# Recognition of a DUF7344 domain by a nanobody

The target was a DUF7344 domain-containing protein from Halobacteria.

Target sequence: MQTNQTGRSPMPDSDGTIKWGDLLSSRRRALIAMVLLENSGGDPIDVGELATEVARLESQTQGPVDKKSRQSVYTTSTQYHLPKLDSANVINYDSTTVAPGEHLRRYYAFAVLLPGSEIESRPLSP

Starting nanobody, numbered sequentially along the chain: EVQLVESGGGLVQAGGSLRLSCVASGIDVEKSPLAWYRQPPGNERDWVATIFKKVIVYADSVKGRFTVSRDNAKNTLYLQMNSLEPEDTATYYCWDWFNNIWGQGTLVTVSS

A model of the two together, with the target as the first chain:
């Protein structure tokens, strides 16, 4: 990567375990990081509570969260997003709780450089 | 409908200060990461800073000189720019990460 993430395709170097481009391709994964960073003191958060807060952010409402939306967040997070983030040391995930990992702030800094809607609409592999 | 309207740009001498405002409507400024970007004449749009709730991150080039703040009651984002340099000359934009919505921009010119 030629620049220090100054507005050009900011891809972290591959460490051989997970591709940061793939990790940054999901709006939902970025929202998971946001919820964890805002959680007081970086304490572990229940996966169910995390799913509720991510769904709330996705709906852009302070009101009740639609049950189907929360279930979608919960299912995809436990099956795909949380394992991916855990493998890259962005979070620590033990199937019931999620806590900040070593790279949480770095991941968040990159995630907010890319538009959330455009990230989800762009394929990363053929 | 989400709208972002920047203001506060103008001409300022090097070493001076300026405060930009971004008034949001159609969103709550607490619900999305909001960012300042700038586009120098003839150049790419560069990231300046992002704020989401309590977390603020800055580009290295502006750390210590620029400060982002937010007034939730006015649904407004601010950029306080101090120790301005000619290289800070740019059109400054407010950006909503969630909706990928830009404001119209406000021009800052720093004379040497």
């Amino acid at each position: 990567m030629q620049t220090n993430q100054t507005g050009r395709s900011p891809m972290p170097d591959s460490d051989g375990t997970i591709k940061w481009g793939d990790l940054l391709s999901s709006r939902r994964r970025a929202l998971i990081a946001m919820v964890l960073l805002e959680n007081s003191g970086g304490d572990p958060i229940d996966v169910g509570e995390l799913a509720t807060e991510v769904a709330r952010l996705e709906s852009q409402t302070q009101g009740p969260v639609d049950k189907k939306s929360r279930q979608s967040v919960y299912t995809t997070s436990t099956q795909y997003h949380l394992p991916k983030l855990d493998s890259a040391n962005v979070i620590n995930y033990d199937s019931t709780t999620v806590a900040p990992g070593e790279h949480l702030r770095r991941y968040y800094a990159f995630a907010v450089l890319l538009p959330g809607s455009e990230i989800e609409s762009r394929p990363l592999s053929p | 409908e989400v709208q972002l309207v920047e203001s506060g740009g103008g001409l300022v001498q090097a070493g001076g200060s300026l405060r930009l405002s971004c008034v949001a409507s159609g969103i709550d400024v607490e619900k999305s990461p909001l960012a300042w970007y700038r586009q120098p004449p003839g150049n790419e749009r560069d990231w300046v800073a992002t704020i989401f709730k309590k977390v603020i991150v800055y580009a290295d080039s502006v750390k210590g000189r620029f400060t982002v703040s937010r007034d939730n009651a006015k649904n407004t984002l601010y950029l306080q720019m101090n120790s301005l340099e000619p290289e800070d000359t740019a059109t400054y934009y407010c950006w909503d990460w969630f909706n990928n919505i830009w404001g119209q921009g406000t021009l800052v010119t720093v004379s040497s």

All structures and changes in binding described here were computational predictions, and none was confirmed by measurement.

## The CDR loops

The first candidate carried F52N in the binder's CDR2, and from what the model said, it likely diminished binding. Replacing Phe52 exchanged an aromatic ring for a small polar amide. Neither the candidate nor the starting design had a reliable pose on the target, so no contact could explain the difference. The starting design remained the baseline, the best design so far.

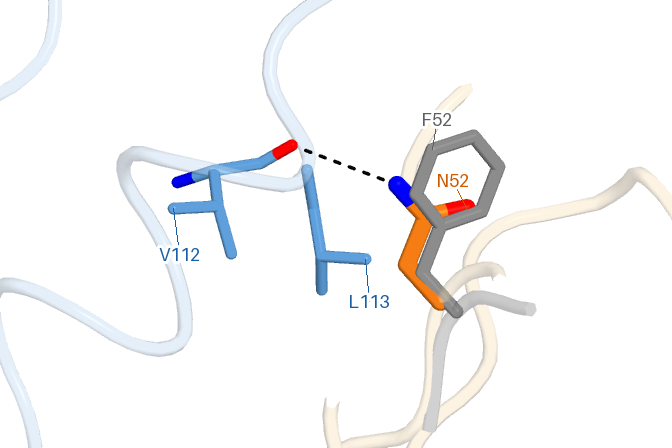
F52N near target Val112 and Leu113, with the old binder laid onto the new pose, the old side chain in gray, the new one in orange and target residues in blue. In every panel, a dashed line is a polar contact in that particular model; only those that persist from model to model count as bonds in the text.

Per the model, binding after P33W in CDR1 moved downward relative to the baseline. The edit replaced the compact ring of binder Pro33 with the bulkiest side chain available. The complex remained uncertain, leaving the cause open.

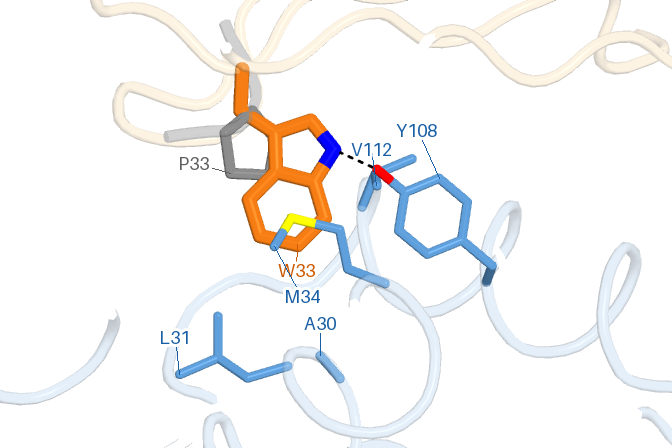
P33W with target Ala30, Leu31, Met34, Tyr108 and Val112.

After N100Q in CDR3, predicted binding was tentatively reduced. Glutamine kept the amide of binder Asn100 and extended it by one methylene, but the extra reach yielded no dependable binding geometry.

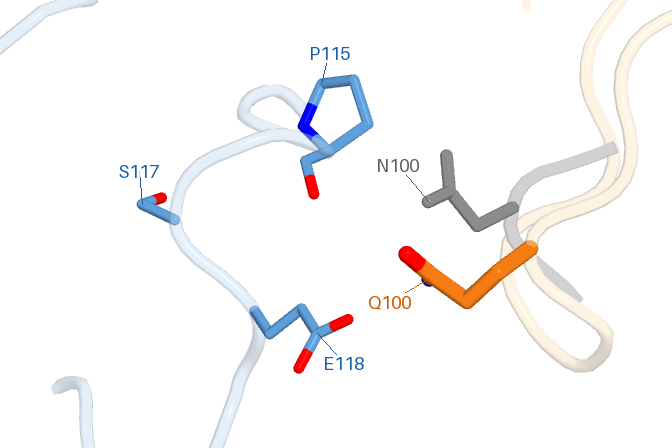
N100Q with target Pro115, Ser117 and Glu118.

The candidate with N100V was a weaker predicted hit than the baseline. This edit made the same binder position branched and nonpolar, again without a settled pose. Neither replacement had improved on asparagine, which stayed.

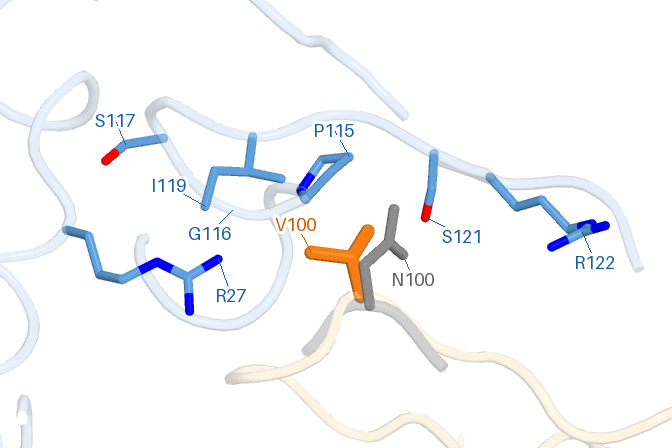
N100V with target Arg27, Pro115, Gly116, Ser117 and Ile119.

The P33M + F98I mutant was expected to bind less avidly than the baseline. It put a flexible side chain in CDR1 and removed an aromatic ring from CDR3. With both edits made together and no trustworthy pose, the decline could not be assigned to either.

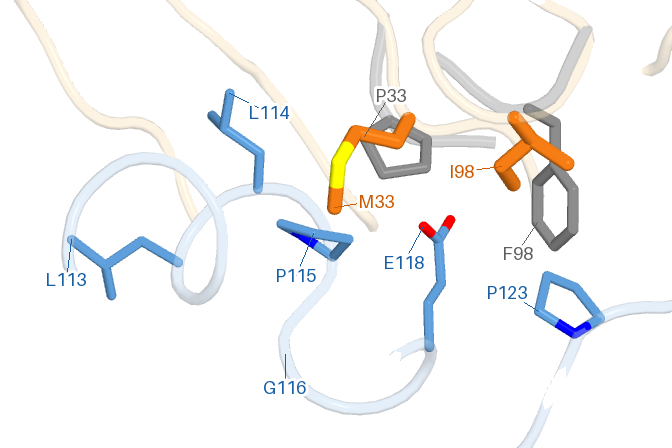
P33M + F98I near target Leu113, Leu114, Pro115 and Gly116, with the old binder laid onto the new pose.

From what the model said, K53I likely weakened binding. It replaced the positive charge of binder Lys53, in CDR2, with a branched hydrocarbon. Losing a charge might have mattered, but the placement of the nanobody was too uncertain to show it.

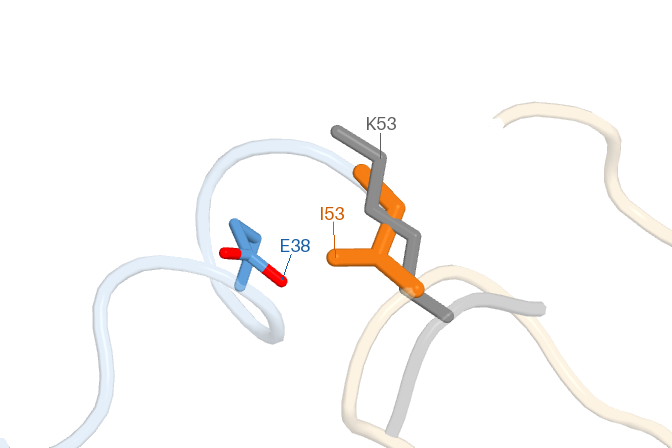
K53I with target Glu38.

## CDR2 and the surrounding loops

Relative to the baseline, modelled binding moved upward after V57L in CDR2. A well-defined complex now emerged, with binder Leu57 resting against target Tyr108 and Ala109. Leucine reaches one carbon farther than valine, which plausibly let it cover this helical patch of aromatic ring and methyl group. V57L was carried forward as the new baseline.

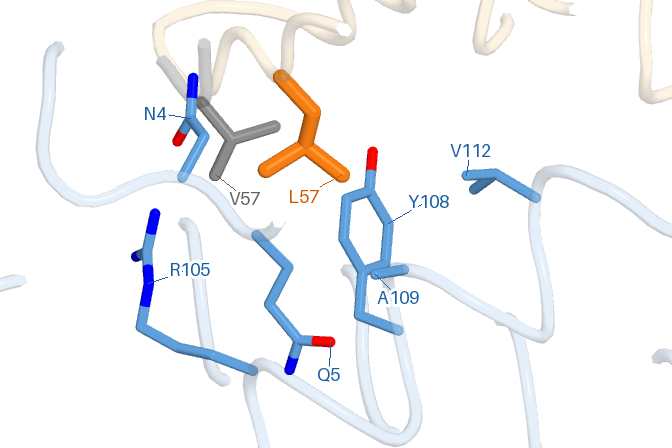
V57L with target Arg105, Tyr108, Ala109 and Val112.

Predicted binding after P33M + K54R was sharply reduced. In the baseline, binder Pro33 lay against target Met34, and binder Lys54 formed a backbone hydrogen bond to target Glu38. The candidate had no reliable pose. Methionine may have been too long for its site, or arginine's broad guanidinium a poor substitute for lysine's amine, but the two possibilities could not be separated.

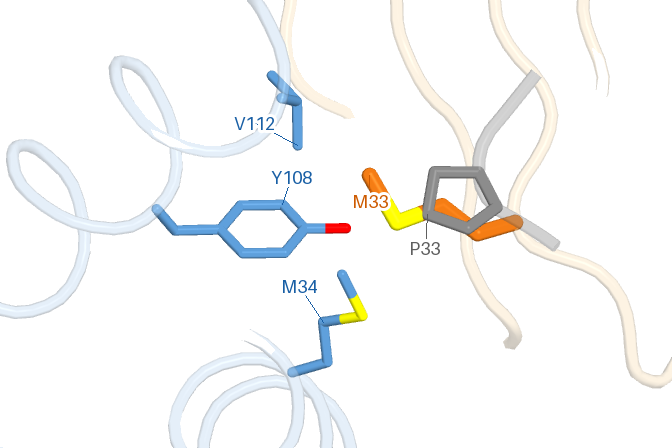
The P33M edit with target Met34, Tyr108 and Val112.

The candidate with I56Y + N99Y was a much weaker predicted hit than the baseline. Neither binder residue, Ile56 in CDR2 or Asn99 in CDR3, had touched the target consistently, yet the defined pose disappeared when both became tyrosine. The contacts offered no explanation.

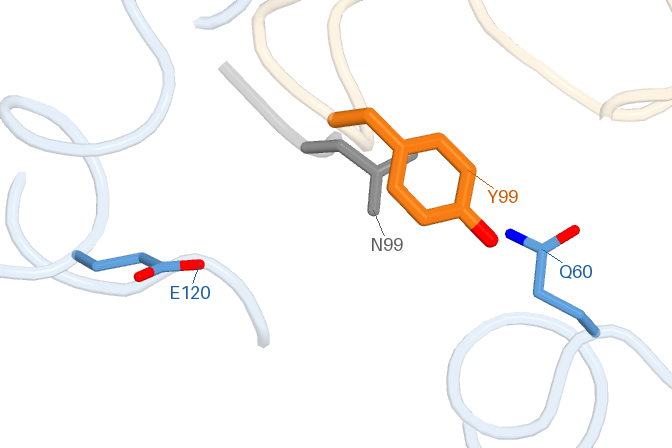
The N99Y edit with target Gln60 and Glu120.

The L57K mutant was expected to bind far less avidly than the baseline. Binder Leu57 had covered target Tyr108 and Ala109, and with lysine the model could no longer place the nanobody convincingly. A charged amine is costly to strip of water, and this largely nonpolar patch probably offered little in return.

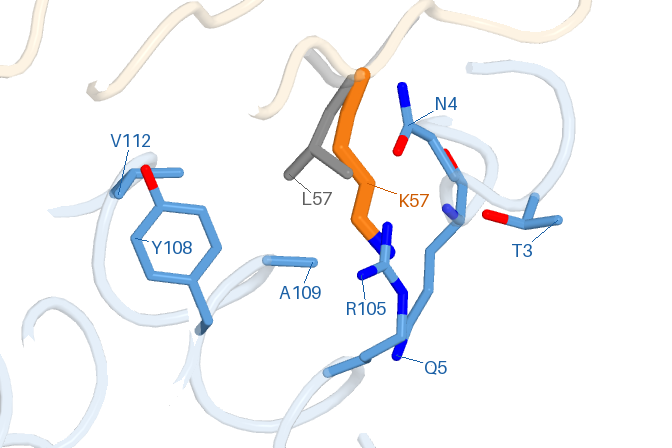
L57K near target Arg105, Tyr108 and Ala109, with the variant laid onto the earlier design's pose.

From what the model said, I27W + L57Y likely diminished binding severely. Binder Ile27, in CDR1, had only grazed target Gln60, while Leu57 had sat on target Tyr108 and Ala109. With large aromatic rings at both positions, the pose became uncertain. Crowding was a possible cause, although neither edit was tested alone.

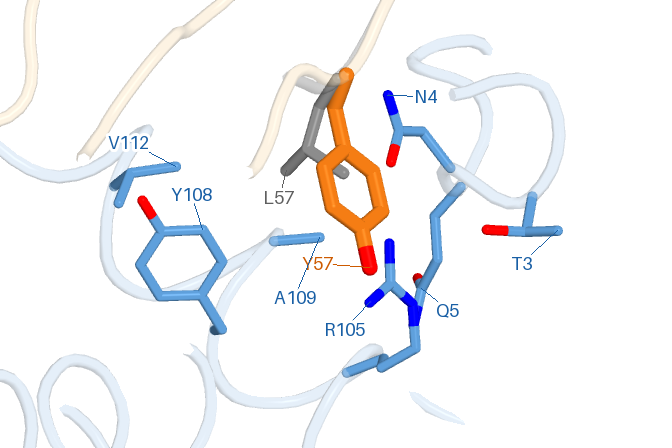
The L57Y edit near target Arg105, Tyr108 and Ala109, with the variant laid onto the earlier design's pose.

Per the model, binding after K54Y moved steeply downward. Binder Lys54 had made its backbone hydrogen bond to target Glu38, and no dependable pose survived the edit. Backbone bonding does not in itself require lysine, so the result suggested that the side chain also mattered, perhaps as a slender, positive group beside an acidic residue.

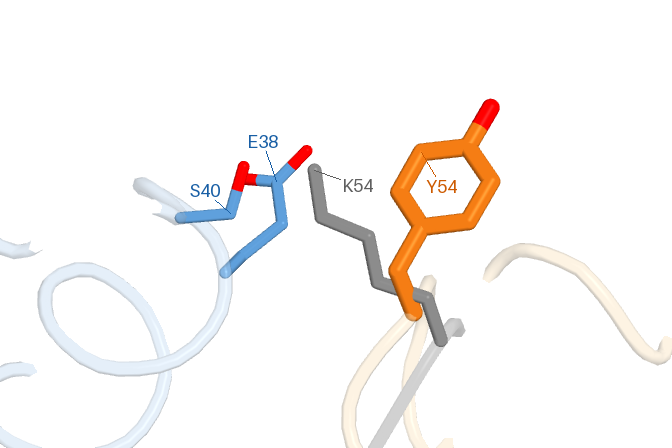
K54Y with target Glu38 and Ser40.

With I56Y alone, predicted binding was greatly reduced. The complex again lost definition, although binder Ile56 had no persistent target contact. Isoleucine may have supported the shape of CDR2, but the contacts could not establish this. The edit was enough to account for the decline of I56Y + N99Y, leaving the effect of N99Y unknown.

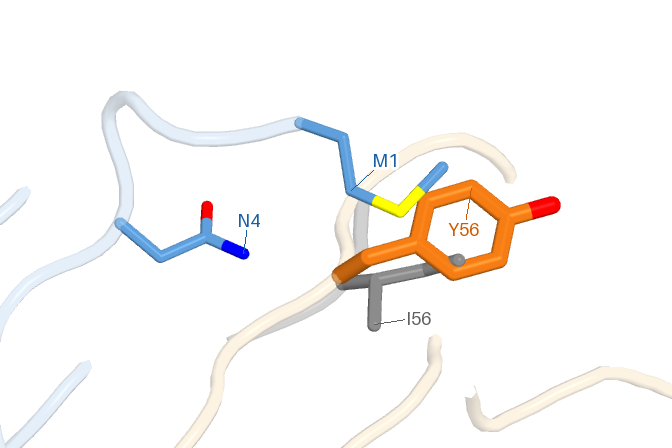
I56Y near target Met1 and Asn4, with the variant laid onto the earlier design's pose.

The candidate with K54E was a far weaker predicted hit than the baseline. It reversed the binder's charge beside target Glu38 and had no settled pose. Repulsion between carboxylates was a reasonable inference, but charge might not have been the whole story: neutral tyrosine had also fared badly, as had arginine in company with P33M. Lys54 was retained.

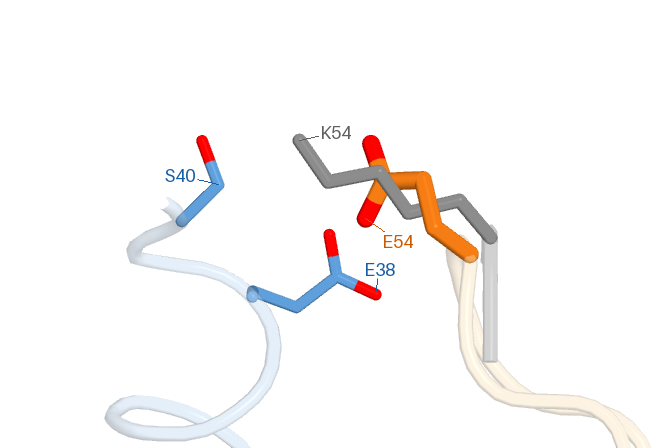
K54E near target Glu38 and Ser40, with the variant laid onto the earlier design's pose.

## CDR1 and CDR3

The D28N + P33V mutant was expected to bind far more avidly than the baseline. Binder Asp28 had made no lasting contact, whereas Asn28 brushed target Gln62. Val33 lay against target Met34, as proline had, and binder Phe98 lost its contact with target Leu31.

These modest shifts did not readily explain so large a gain. Removing a negative charge may have helped near an acidic stretch of the target, and valine may have relaxed the backbone while staying compact, unlike the tryptophan and methionine tried earlier. Neither edit could be credited alone, and both entered the baseline.

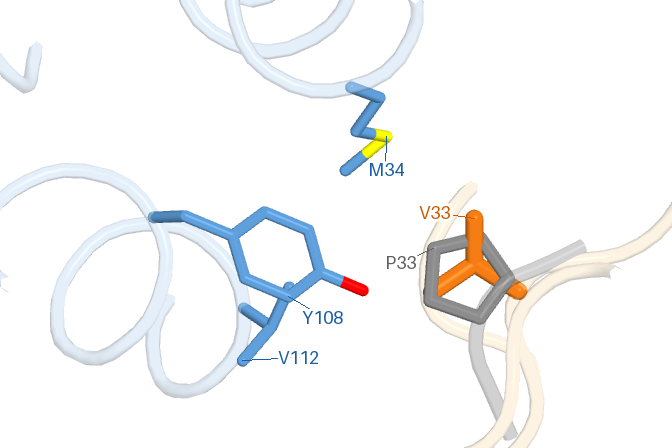
The P33V edit with target Met34, Tyr108 and Val112.

From what the model said, W97L in CDR3 likely impaired binding severely. Binder Trp97 had nestled among target Arg27, Ala30, Leu31, Met34, Val112, Pro115 and Gly116. It had also hydrogen bonded to the backbone of target Ala111 and Leu114, and its main chain had bonded to that of Gly116. With leucine, the pose was no longer reliable. Leucine is hydrophobic but lacks both the broad face and the ring NH of an indole, so it probably could neither fill the site nor satisfy its polar groups.

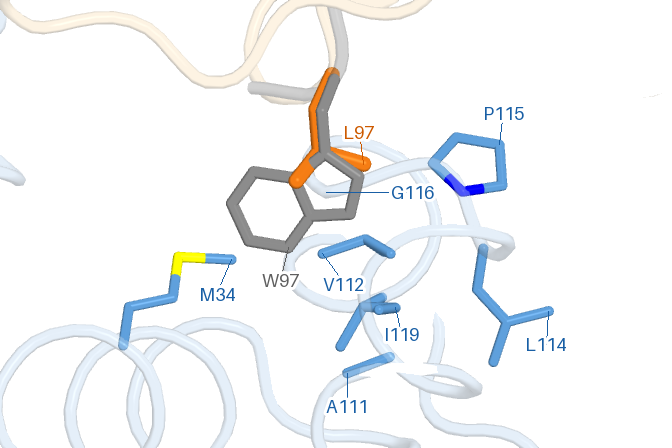
W97L near target Met34, Ala111, Val112, Leu114, Pro115 and Gly116, with the variant laid onto the earlier design's pose.

Relative to the baseline, modelled binding fell sharply after F98V. Binder Phe98 had lain against target Arg27, Glu58 and Gln60, with a hydrogen bond between its main chain and that of target Ser117. The valine candidate could not be placed with confidence. Long polar side chains offer carbon surfaces on which a ring can rest, and valine was probably too short to span them. The earlier decline with P33M + F98I was consistent with this reading.

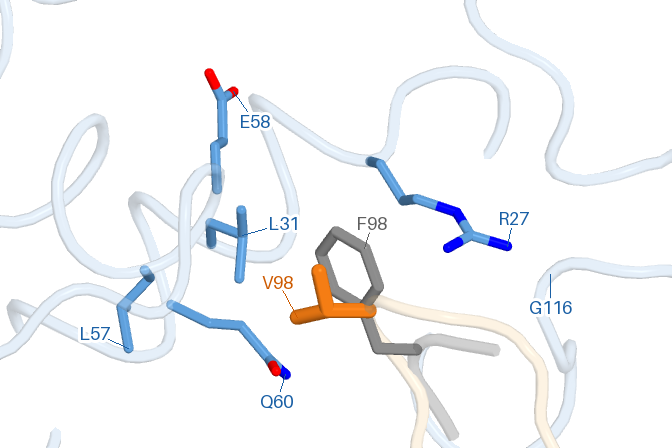
F98V with target Arg27, Leu31, Leu57, Glu58, Gln60 and Gly116.

After K31I in CDR1, predicted binding was tentatively improved. Binder Lys31 had made only glancing contact with target Leu57 and Gln62, whereas Ile31 settled against the target loop of Gln60, Thr61 and Gln62. Binder Trp97 also gained contact with target Ile119. A branched, less mobile side chain apparently fitted the carbon portions of this polar loop better than lysine did. K31I joined the baseline.

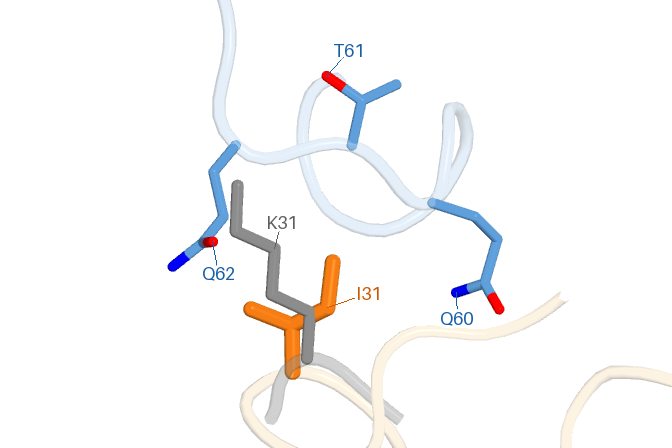
K31I with target Gln60, Thr61 and Gln62.

## CDR2 at Leu37 and Tyr108

The candidate with V55L + L57Q was predicted to be a comparable hit to the baseline. Binder Val55 had touched target Leu37, and the longer Leu55 also reached Glu38 and Tyr108. Binder Gln57 kept the contact with target Tyr108 but gave up Ala109, while Trp97 lost target Ile119. A gain at one position may have offset a loss at the other, though neither edit was isolated. A neutral polar residue was thus tolerated at position 57, at least alongside Leu55. The baseline was unchanged.

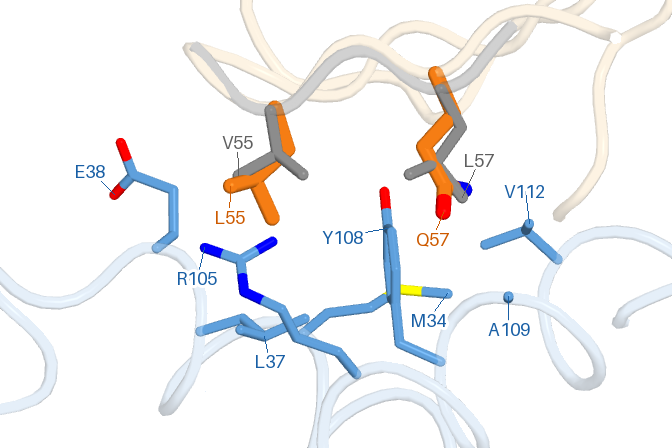
V55L + L57Q with target Leu37, Glu38, Tyr108 and Ala109.

## The interface as a whole

The best design combined D28N + K31I + P33V + V57L. It was predicted to bind far better than the starting nanobody, through a well-defined interface.

Final sequence: EVQLVESGGGLVQAGGSLRLSCVASGINVEISVLAWYRQPPGNERDWVATIFKKVILYADSVKGRFTVSRDNAKNTLYLQMNSLEPEDTATYYCWDWFNNIWGQGTLVTVSS

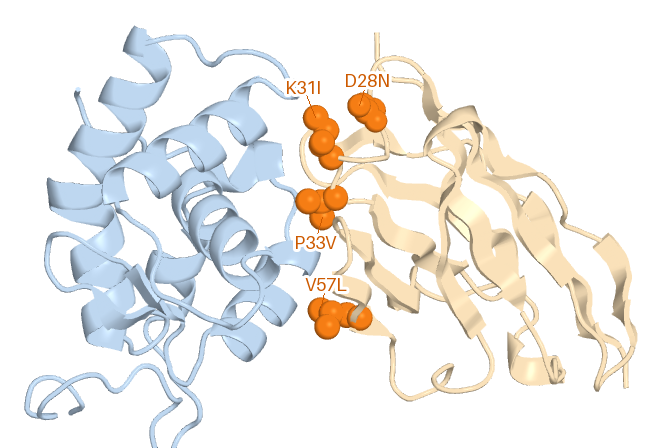
The final complex, with the target in pale blue, the binder in pale orange and the side chains that differ from the start as orange spheres.

The predictions favored an aromatic anchor in CDR3. Binder Trp97 supplied bulk and hydrogen bonding between the target's Arg27–Met34 and Ala111–Ile119 segments, and Phe98 lay across target Arg27, Glu58 and Gln60. Around them, binder Trp95 contacted target Leu114 and Pro115, and Asn100 also met Pro115. Binder Trp47 and Thr50, never varied, covered target Leu113 and Val112, respectively.

In CDR1, the predictions favored compact nonpolar side chains: Ile31 against the target's Gln60–Gln62 loop and Val33 against target Met34. Val33 came with a neutral amide at position 28, which hydrogen bonded to target Gln62 in the final complex.

In CDR2, they favored leucine at position 57 for target Tyr108 and Ala109, an aliphatic residue at 55 for target Leu37, and Phe52 against target Met34, Glu38 and Leu57. Binder Lys53 and Lys54 both lay against the acidic target Glu38, with Lys54 also hydrogen bonding to it through the backbone and to target Ser40.

The predictions argued against smaller aliphatic residues at binder positions 97 and 98, a bulky residue at 33, lysine at 57, and glutamate or tyrosine at 54. They also disfavored tyrosine at 56, even though that position had shown no stable contact with the target.